Target, Yersinia alpha-related fimbriae minor subunit 1 (possibly a single domain of it): MMKKTLLSIMTMAVLASSTVAHSAVEEVSIPVEADVLPVVGIVDVTTGLPLTQVTKLVKDPASLEHAVTMGVVLLTNGHQKADVKIKNPLVLANATMGEELITKDITLAGKALTTQNTEFDAGDINIPQELTIVVEEMAGGAKVGTYTGNLELTVESKP

Starting design, a 75-residue minibinder: SKSRELYKKFLDILDDPNMSKEEKKKKAEEIIKEAKDYIDDFYKSFLFPGSPFAIQFMKENYINMYKDLLEKALQ

Structure prediction before any mutation:
Amino acid sequence: MMKKTLLSIMTMAVLASSTVAHSAVEEVSIPVEADVLPVVGIVDVTTGLPLTQVTKLVKDPASLEHAVTMGVVLLTNGHQKADVKIKNPLVLANATMGEELITKDITLAGKALTTQNTEFDAGDINIPQELTIVVEEMAGGAKVGTYTGNLELTVESKP
Amino acid sequence: SKSRELYKKFLDILDDPNMSKEEKKKKAEEIIKEAKDYIDDFYKSFLFPGSPFAIQFMKENYINMYKDLLEKALQ
């Protein structure tokens, strides 16, 4: 009898704990964001936003080259011309090992970019284009590791 | 490319000394329609859909560039 009574009490206690339909306060966090799109610059063709995410170059298995091609738009604010230049030469560096991958080619809309202005016109502007980056390992190959850098461009729209 | 071809045709219309302003407007607007069709078709072929707002914004920038050039040329 006492075992049945104790089991009955524990069963009620467990059920009361398990069946407590109580008013629980639930806090809900819903991340929200909005994008403000630029009107001058170089943007991702799919998002209309600057290319600020890490872009991975892909090793050519037959050479010492690493490359990527990105879909971009050269935006102007209604102007029919723009100048684009590389602000600083691109270098991909392995800070730990002190090694670098050296830029071989950077092209936008099939035109080479340099540290001097390259002119684009209405045939190139405000329409999807390709931005291609090629870097190269030293002869004999680069040491294992991660090589990073930033492609810094200056864009100036011109009437 | 198609974009460069359209731009060249557009400039040839605007620079034609034998065309009235009204005829330039009509023919240039035909080119702008072709440019709109071209950019619409390009984004339809996109393998990965982007933001609809960003795509529409970029299409409008392309077309408005032409409209602004035409407006300025006809002043």
């Amino acid at each position: 009898m006492m075992k049945k009574t104790l089991l009955s009490i524990m069963t009620m206690a467990v059920l009361a704990s398990s069946t407590v339909a109580h008013s629980a306060v639930e806090e809900v966090s819903i991340p929200v964001e909005a994008d403000v799109l630029p009107v001058v610059g170089i943007v991702d063709v799919t998002t209309g936003l600057p290319l600020t995410q890490v872009t991975k170059l892909v090793k050519d298995p037959a050479s010492l080259e690493h490359a990527v091609t990105m879909g971009v738009v050269l935006l102007t604010n209604g102007h029919q011309k723009a100048d684009v230049k590389i602000k600083n030469p691109l270098v991909l560096a392995n800070a730990t090992m002190g090694e670098e991958l050296i830029t071989k080619d950077i092209t936008l809309a099939g035109k080479a970019l340099t540290t001097q202005n390259t002119e684009f016109d209405a045939g190139d502007i405000n329409i999807p284009q390709e931005l291609t980056i090629v870097v190269e390992e030293m002869a004999g190959g680069a040491k294992v590791g991660t090589y990073t850098g930033n492609l810094e461009l200056t864009v100036e729209s011109k009437p | 490319s198609k974009s460069r071809e359209l731009y060249k045709k557009f400039l040839d219309i605007l620079d034609d000394p034998n065309m009235s302003k009204e005829e330039k407007k009509k023919k240039a607007e035909e080119i702008i329609k072709e440019a709109k069709d071209y950019i619409d078709d390009f984004y339809k072929s996109f393998l990965f859909p982007g933001s609809p707002f960003a795509i529409q914004f970029m299409k409008e920038n392309y077309i408005n560039m032409y409209k602004d050039l035409l407006e300025k040329a006809l002043q």

The site combines strand residues of the target, including Val73, with several loop stretches. At the start, binder helix 1 faces the target's Asp121 to Asp124, and helix 2 lies against Ile127, Pro128 and Val45. The following binder loop hydrogen bonds to the target's Thr46, and helix 3 runs from Thr47 across to Gln80. All structures and binding effects described here are computed predictions, not measurements.

Each variant is built on and compared with the incumbent, the best design so far. Replacements are always in the binder.

The replacement p.Ala54Phe is expected to enhance affinity. In helix 3, Ala54 reaches only the target's Thr47, whereas the phenyl ring lies against Val45, Thr46, Thr47, Gly48 and Val73. It probably fills a largely nonpolar patch that a methyl group leaves uncovered. The binder also shifts: its Tyr43 gains a hydrogen bond to the target's Val45 backbone, while its Ser3 loses one to Gly123. This variant becomes the incumbent.

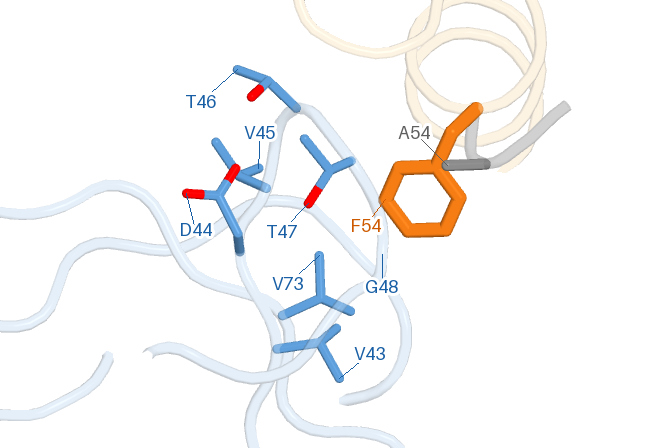
The p.Ala54Phe replacement near target Val45, Thr47, Gly48 and Val73, with the old side chain gray, the new one orange and target residues blue. The close-ups each come from a single predicted structure, whose polar contacts are dashed; a bond that most other predictions lack is treated as absent in the text.

With p.Tyr7Leu/p.Tyr43Met, affinity is expected to fall sharply. Leu7 in helix 1 still touches the target's Gly123. Met43 in helix 2 keeps contact with Val45, but loses the tyrosine's hydrogen bond there and its contacts with Thr46 and Pro128. That makes position 43 the likelier culprit, although the pair cannot be separated.

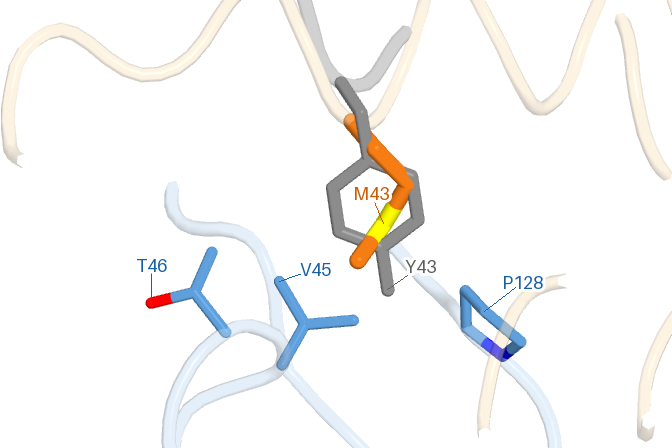
The p.Tyr43Met replacement with target Val45, Thr46 and Pro128.

For p.Arg4Val, the prediction is a large reduction in affinity. In the incumbent, this helix 1 arginine sits close to the target's Lys111, so removing a like charge might seem helpful. Yet the variant cannot be placed reliably on the target. Arg4 pairs with the target's Asp121 and Asp124 in the starting design, so its charge may matter, and valine is also a poorer helix former. The incumbent's contacts do not settle the cause.

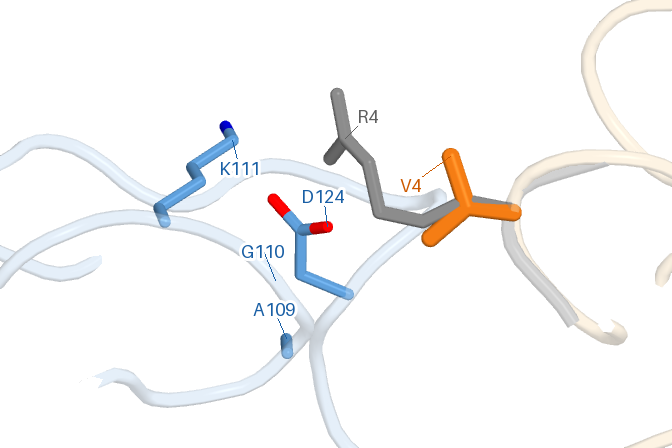
The p.Arg4Val variant laid onto the earlier pose, beside target Ala109, Lys111 and Asp124.

The variant p.Met65Asn is expected to reduce affinity substantially. Met65 in helix 3 rests on the target's Ile127, which the shorter asparagine only grazes. In this pose, the amide appears to give up a hydrophobic contact without finding a polar partner.

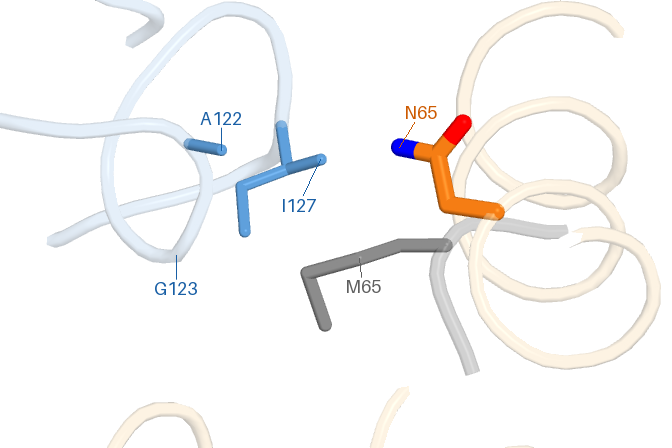
The p.Met65Asn replacement with target Ala122, Gly123 and Ile127.

Making p.Tyr7Phe should leave predicted affinity about the same. The ring stays on the target's Gly123 and also meets Ala122, suggesting that the hydroxyl contributes little. The incumbent keeps Tyr7.

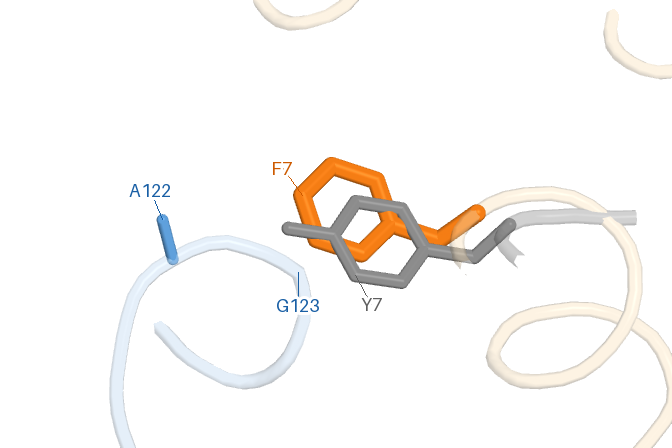
The p.Tyr7Phe replacement beside target Ala122 and Gly123.

The pair p.Tyr7Pro/p.Asn61Ser is expected to reduce affinity greatly. Pro7 has no lasting contact with the target, and proline tends to disrupt a helix. In helix 3, Ser61 loses the asparagine's hydrogen bond to the target's Asn126 backbone and merely brushes Asn126 and Ile127. Either change could be responsible.

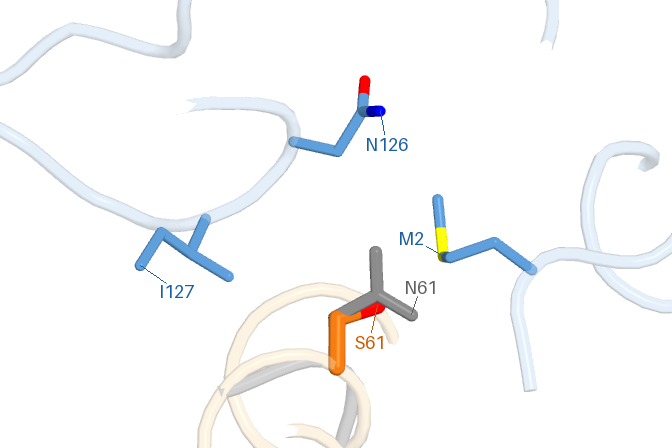
The p.Asn61Ser replacement near target Asn126 and Ile127, with the old binder laid onto the new pose.

A steep drop in affinity is predicted for p.Phe54Leu. The ring's contacts with the target's Val45 to Gly48 and Val73 give way to a complex with no dependable arrangement. Leucine is hydrophobic too, so the patch may favor a broad, flat side chain over a branched one. Size alone is an incomplete explanation, since the starting design docks with alanine here.

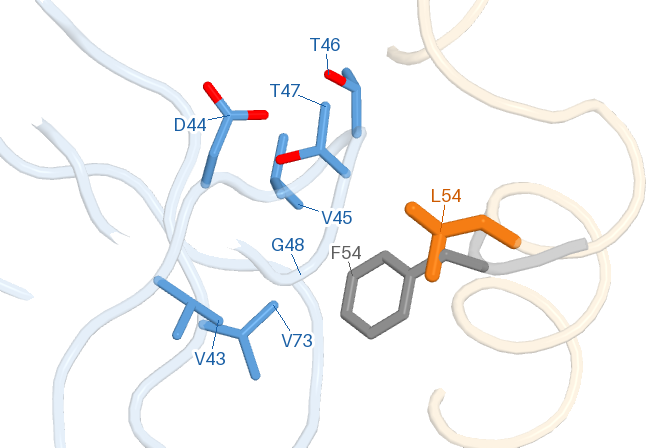
The p.Phe54Leu variant laid onto the earlier pose, by target Val45, Thr47, Gly48 and Val73.

Combining p.Arg4Tyr/p.Phe54Thr is also expected to reduce affinity severely. The model again finds no convincing placement, so there are no new contacts to interpret. Both the arginine near the target's Lys111 and the ring over Val45 and Val73 are gone. Each position has already proved sensitive alone, and the blame cannot be divided.

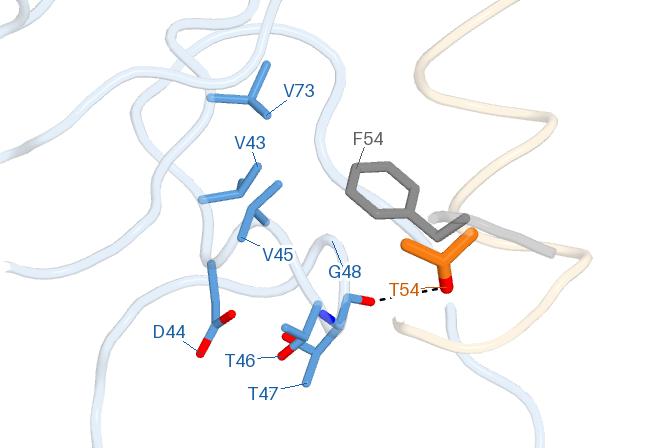
The p.Phe54Thr replacement with target Val45, Thr47, Gly48 and Val73.

With p.Ser51His, no appreciable change in affinity is expected. This residue, in the loop between helices 2 and 3, hydrogen bonds to the target's Thr46 backbone through its own backbone. Histidine preserves that bond, which probably explains the tolerance. The incumbent stands.

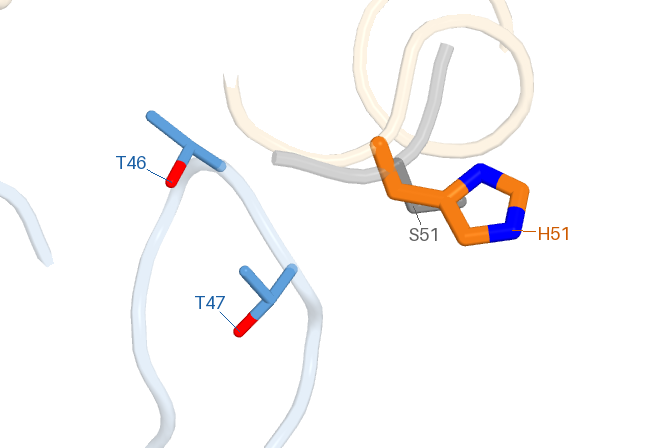
The p.Ser51His replacement beside target Thr46 and Thr47.

The replacement p.Phe54His is expected to reduce affinity. The imidazole stays against the target's Thr46, Thr47 and Gly48 and forms hydrogen bonds to the backbones of Val45 and Gly48. However, it loses the nonpolar contacts with Val45 and Val73, and the new bonds apparently fail to compensate. The penalty is milder than with leucine, consistent with a flat ring suiting this spot.

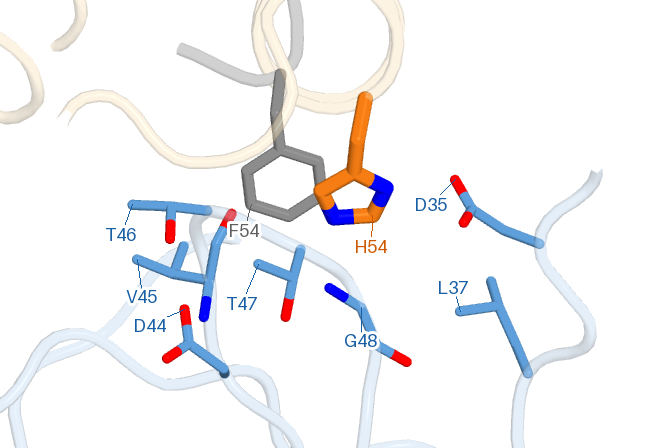
The p.Phe54His replacement with target Val45, Thr46, Thr47 and Gly48.

Together, p.Ser51Asn/p.Tyr66Phe are expected to enhance affinity. Asn51 makes the same backbone hydrogen bond to the target's Thr46, and position 66 in helix 3 has no persistent target contact with either ring. The contacts therefore do not explain the gain, which could arise within the binder. Both replacements enter the incumbent.

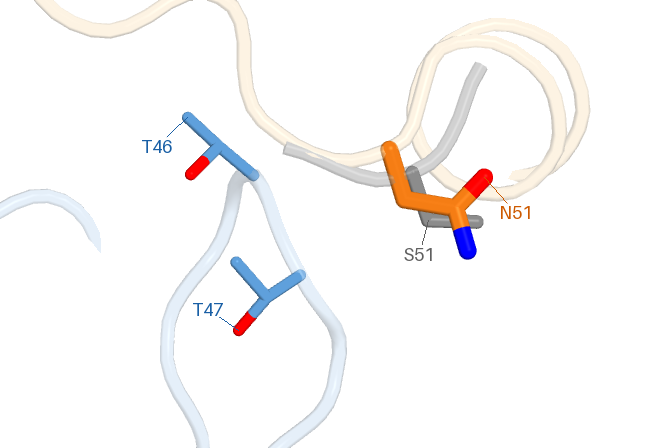
The p.Ser51Asn replacement beside target Thr46 and Thr47.

Introducing p.Ile39Val/p.Phe42Ala raises the predicted affinity. Both helix 2 side chains shrink: position 39 leaves the target's Pro128 and only skims Ile127, while position 42 keeps Pro128 but gives up Val45 and Glu130.

The binder settles into a new pose. Its Ser3 regains the hydrogen bond to the target's Gly123, and its Tyr7 again reaches Asp121. Binder Tyr43 leaves Val45 and Thr46, now lying against Val73, Ile127 and Pro128 and hydrogen bonding to the Asn126 backbone. Less bulk may permit this seating, though neither replacement can be credited alone. This is the new incumbent.

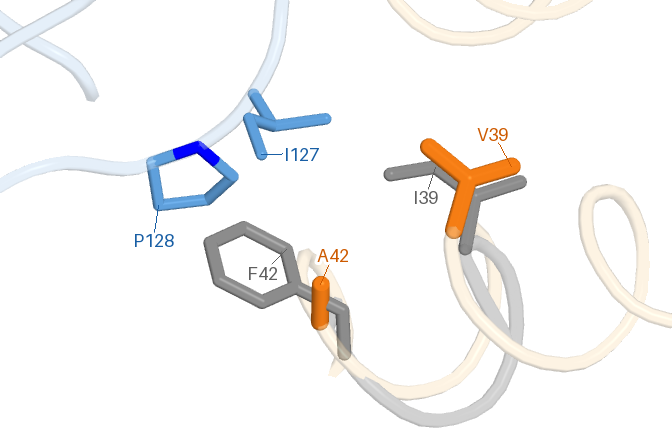
The p.Ile39Val/p.Phe42Ala replacements near target Ile127 and Pro128, with the old binder laid onto the new pose.

On this background, p.Tyr7Phe is again expected to leave affinity essentially unchanged. Either ring covers the target's Asp121, Ala122 and Gly123, so the hydroxyl looks dispensable in both poses. Tyr7 stays.

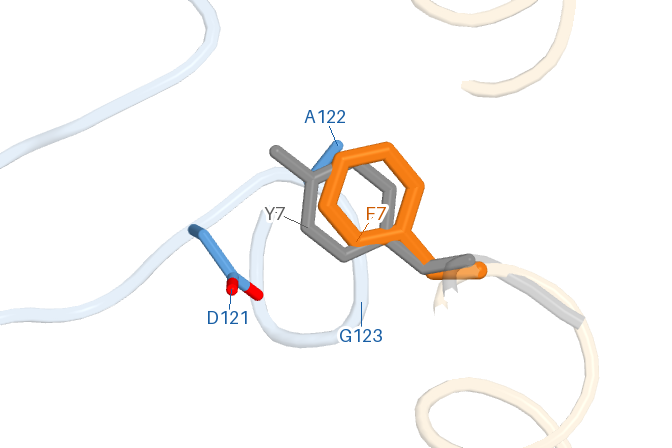
The p.Tyr7Phe replacement with target Asp121, Ala122 and Gly123.

A large loss of affinity is expected from p.Asn51Leu. The backbone hydrogen bond to the target's Thr46 disappears, leaving only a glancing contact with Thr47. Binder Phe54 also loses Val45, Thr47 and Val73. Serine, histidine and asparagine all preserve the bond, so leucine may alter the loop's shape or placement and displace the nearby ring. A side chain can matter even where the backbone makes the contact.

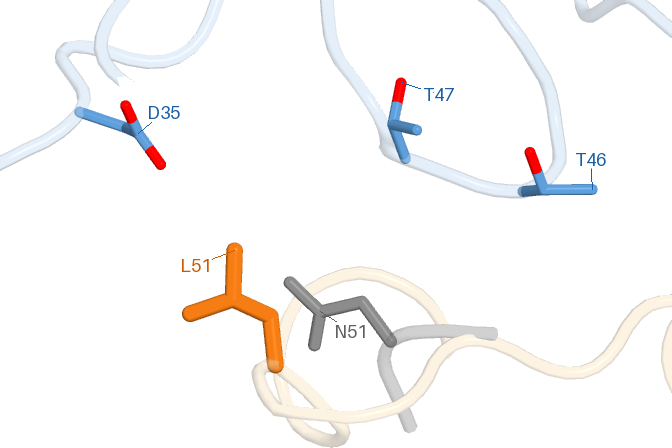
The p.Asn51Leu replacement with target Asp35, Thr46 and Thr47.

For p.Tyr43Phe, the expectation is reduced affinity. The ring still meets the target's Val73, Ile127 and Pro128, but the hydrogen bond to the Asn126 backbone is lost. Unlike the hydroxyl at binder position 7, this one has a partner and appears to contribute. The incumbent retains Tyr43.

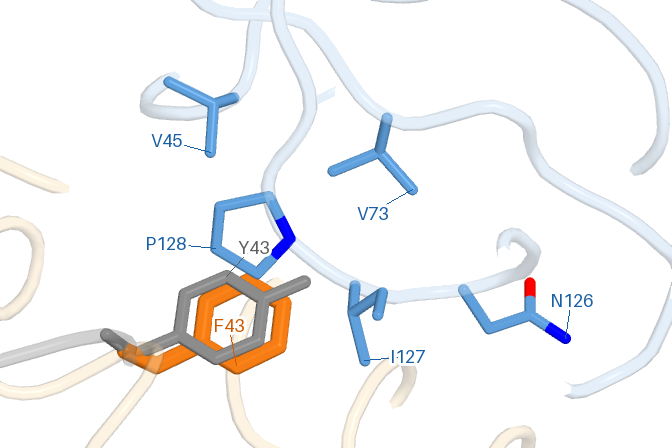
The p.Tyr43Phe replacement with target Val73, Asn126, Ile127 and Pro128.

Made on the current incumbent, p.Met65Asn is expected to enhance affinity. Met65 now lies against the target's Gln80, Ala122, Ile125 and Asn126. Asparagine keeps contact with Gln80 and hydrogen bonds to both that residue and the His79 backbone. Binder Asn61 also gains a bond to the target's Thr76 backbone.

The same replacement carried a heavy predicted penalty when position 65 faced Ile127. The likely difference is that the shifted pose puts polar partners within the amide's reach. This variant takes over as the incumbent.

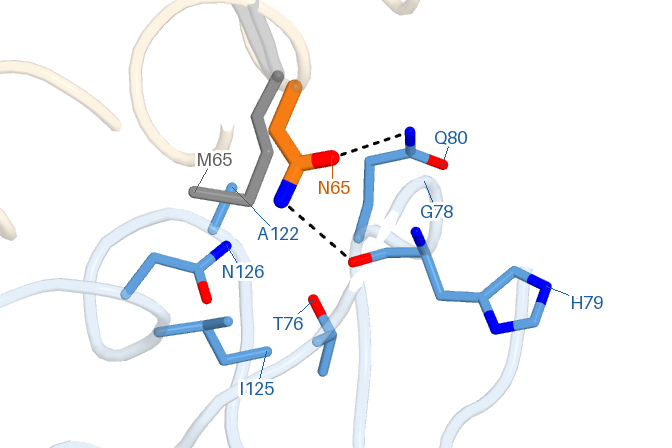
The p.Met65Asn replacement with target Thr76, His79, Gln80 and Ile125.

The replacement p.Ser3Asn is expected to reduce affinity by a wide margin. Asn3 in helix 1 keeps the hydrogen bond to the target's Gly123 backbone and adds contact with Gly123 and Ile127. Elsewhere, binder Arg4 gains a salt bridge to Asp121, but binder Arg4, Asn61 and Asn65 lose their hydrogen bonds to the backbones of Ala109, Thr76 and His79, respectively. The larger side chain may nudge the binder out of register. Ser3 is kept.

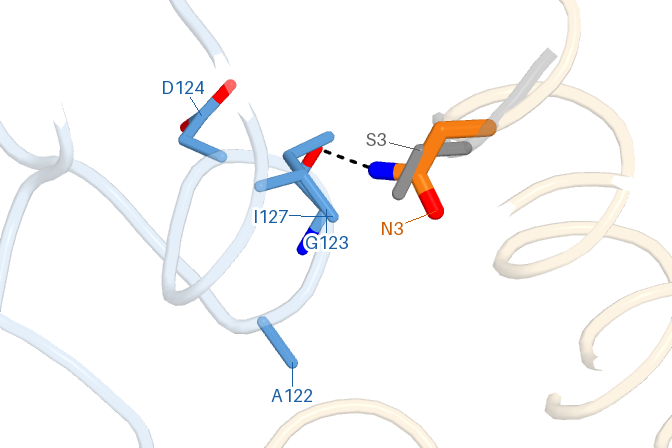
The p.Ser3Asn replacement with target Gly123, Asp124 and Ile127.

The best design overall carries p.Ile39Val/p.Phe42Ala/p.Ser51Asn/p.Ala54Phe/p.Met65Asn/p.Tyr66Phe. Its interface is modelled with confidence, and its predicted affinity is far higher than that of the starting design.

Final sequence: SKSRELYKKFLDILDDPNMSKEEKKKKAEEIIKEAKDYVDDAYKSFLFPGNPFFIQFMKENYINNFKDLLEKALQ

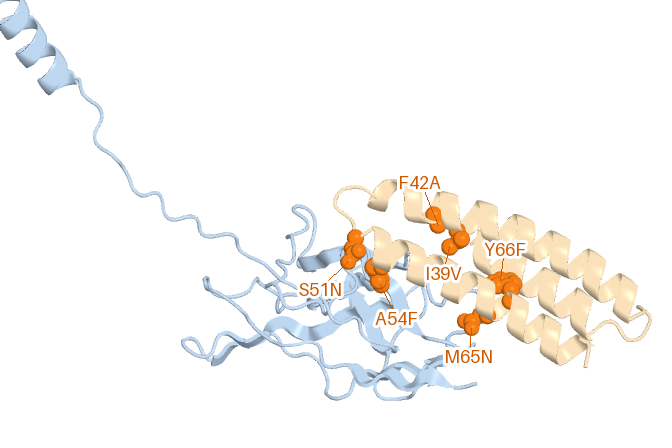
The whole final complex, with the target pale blue, the binder pale orange and side chains that differ from the start shown as orange spheres.

For this target, the predictions favor a flat, nonpolar ring at binder position 54, where phenylalanine covers the target's Leu37, Val43, Val45, Thr47, Gly48 and Val73 in the final complex. Next to it, they favor a polar loop residue at 51 that preserves the backbone bond to Thr46. Position 43 does best with tyrosine, its ring against Val73, Ile127 and Pro128 and its hydroxyl available to the Asn126 backbone. Smaller side chains at 39 and 42 are favored as a pair.

In the resulting pose, asparagines at binder positions 61 and 65 suit the polar edge formed by the target's Thr76, His79 and Gln80. Helix 1 fares best with a small serine at 3 against Gly123, arginine at 4 near Ala109 and Asp124, and either tyrosine or phenylalanine at 7.

The predictions argue against leucine or histidine at 54, leucine at 51, removing the hydroxyl at 43, valine at 4 and asparagine at 3. They also disfavor an amide at 65 unless the pose gives it hydrogen-bonding partners, so a replacement is worth reassessing whenever the binder shifts.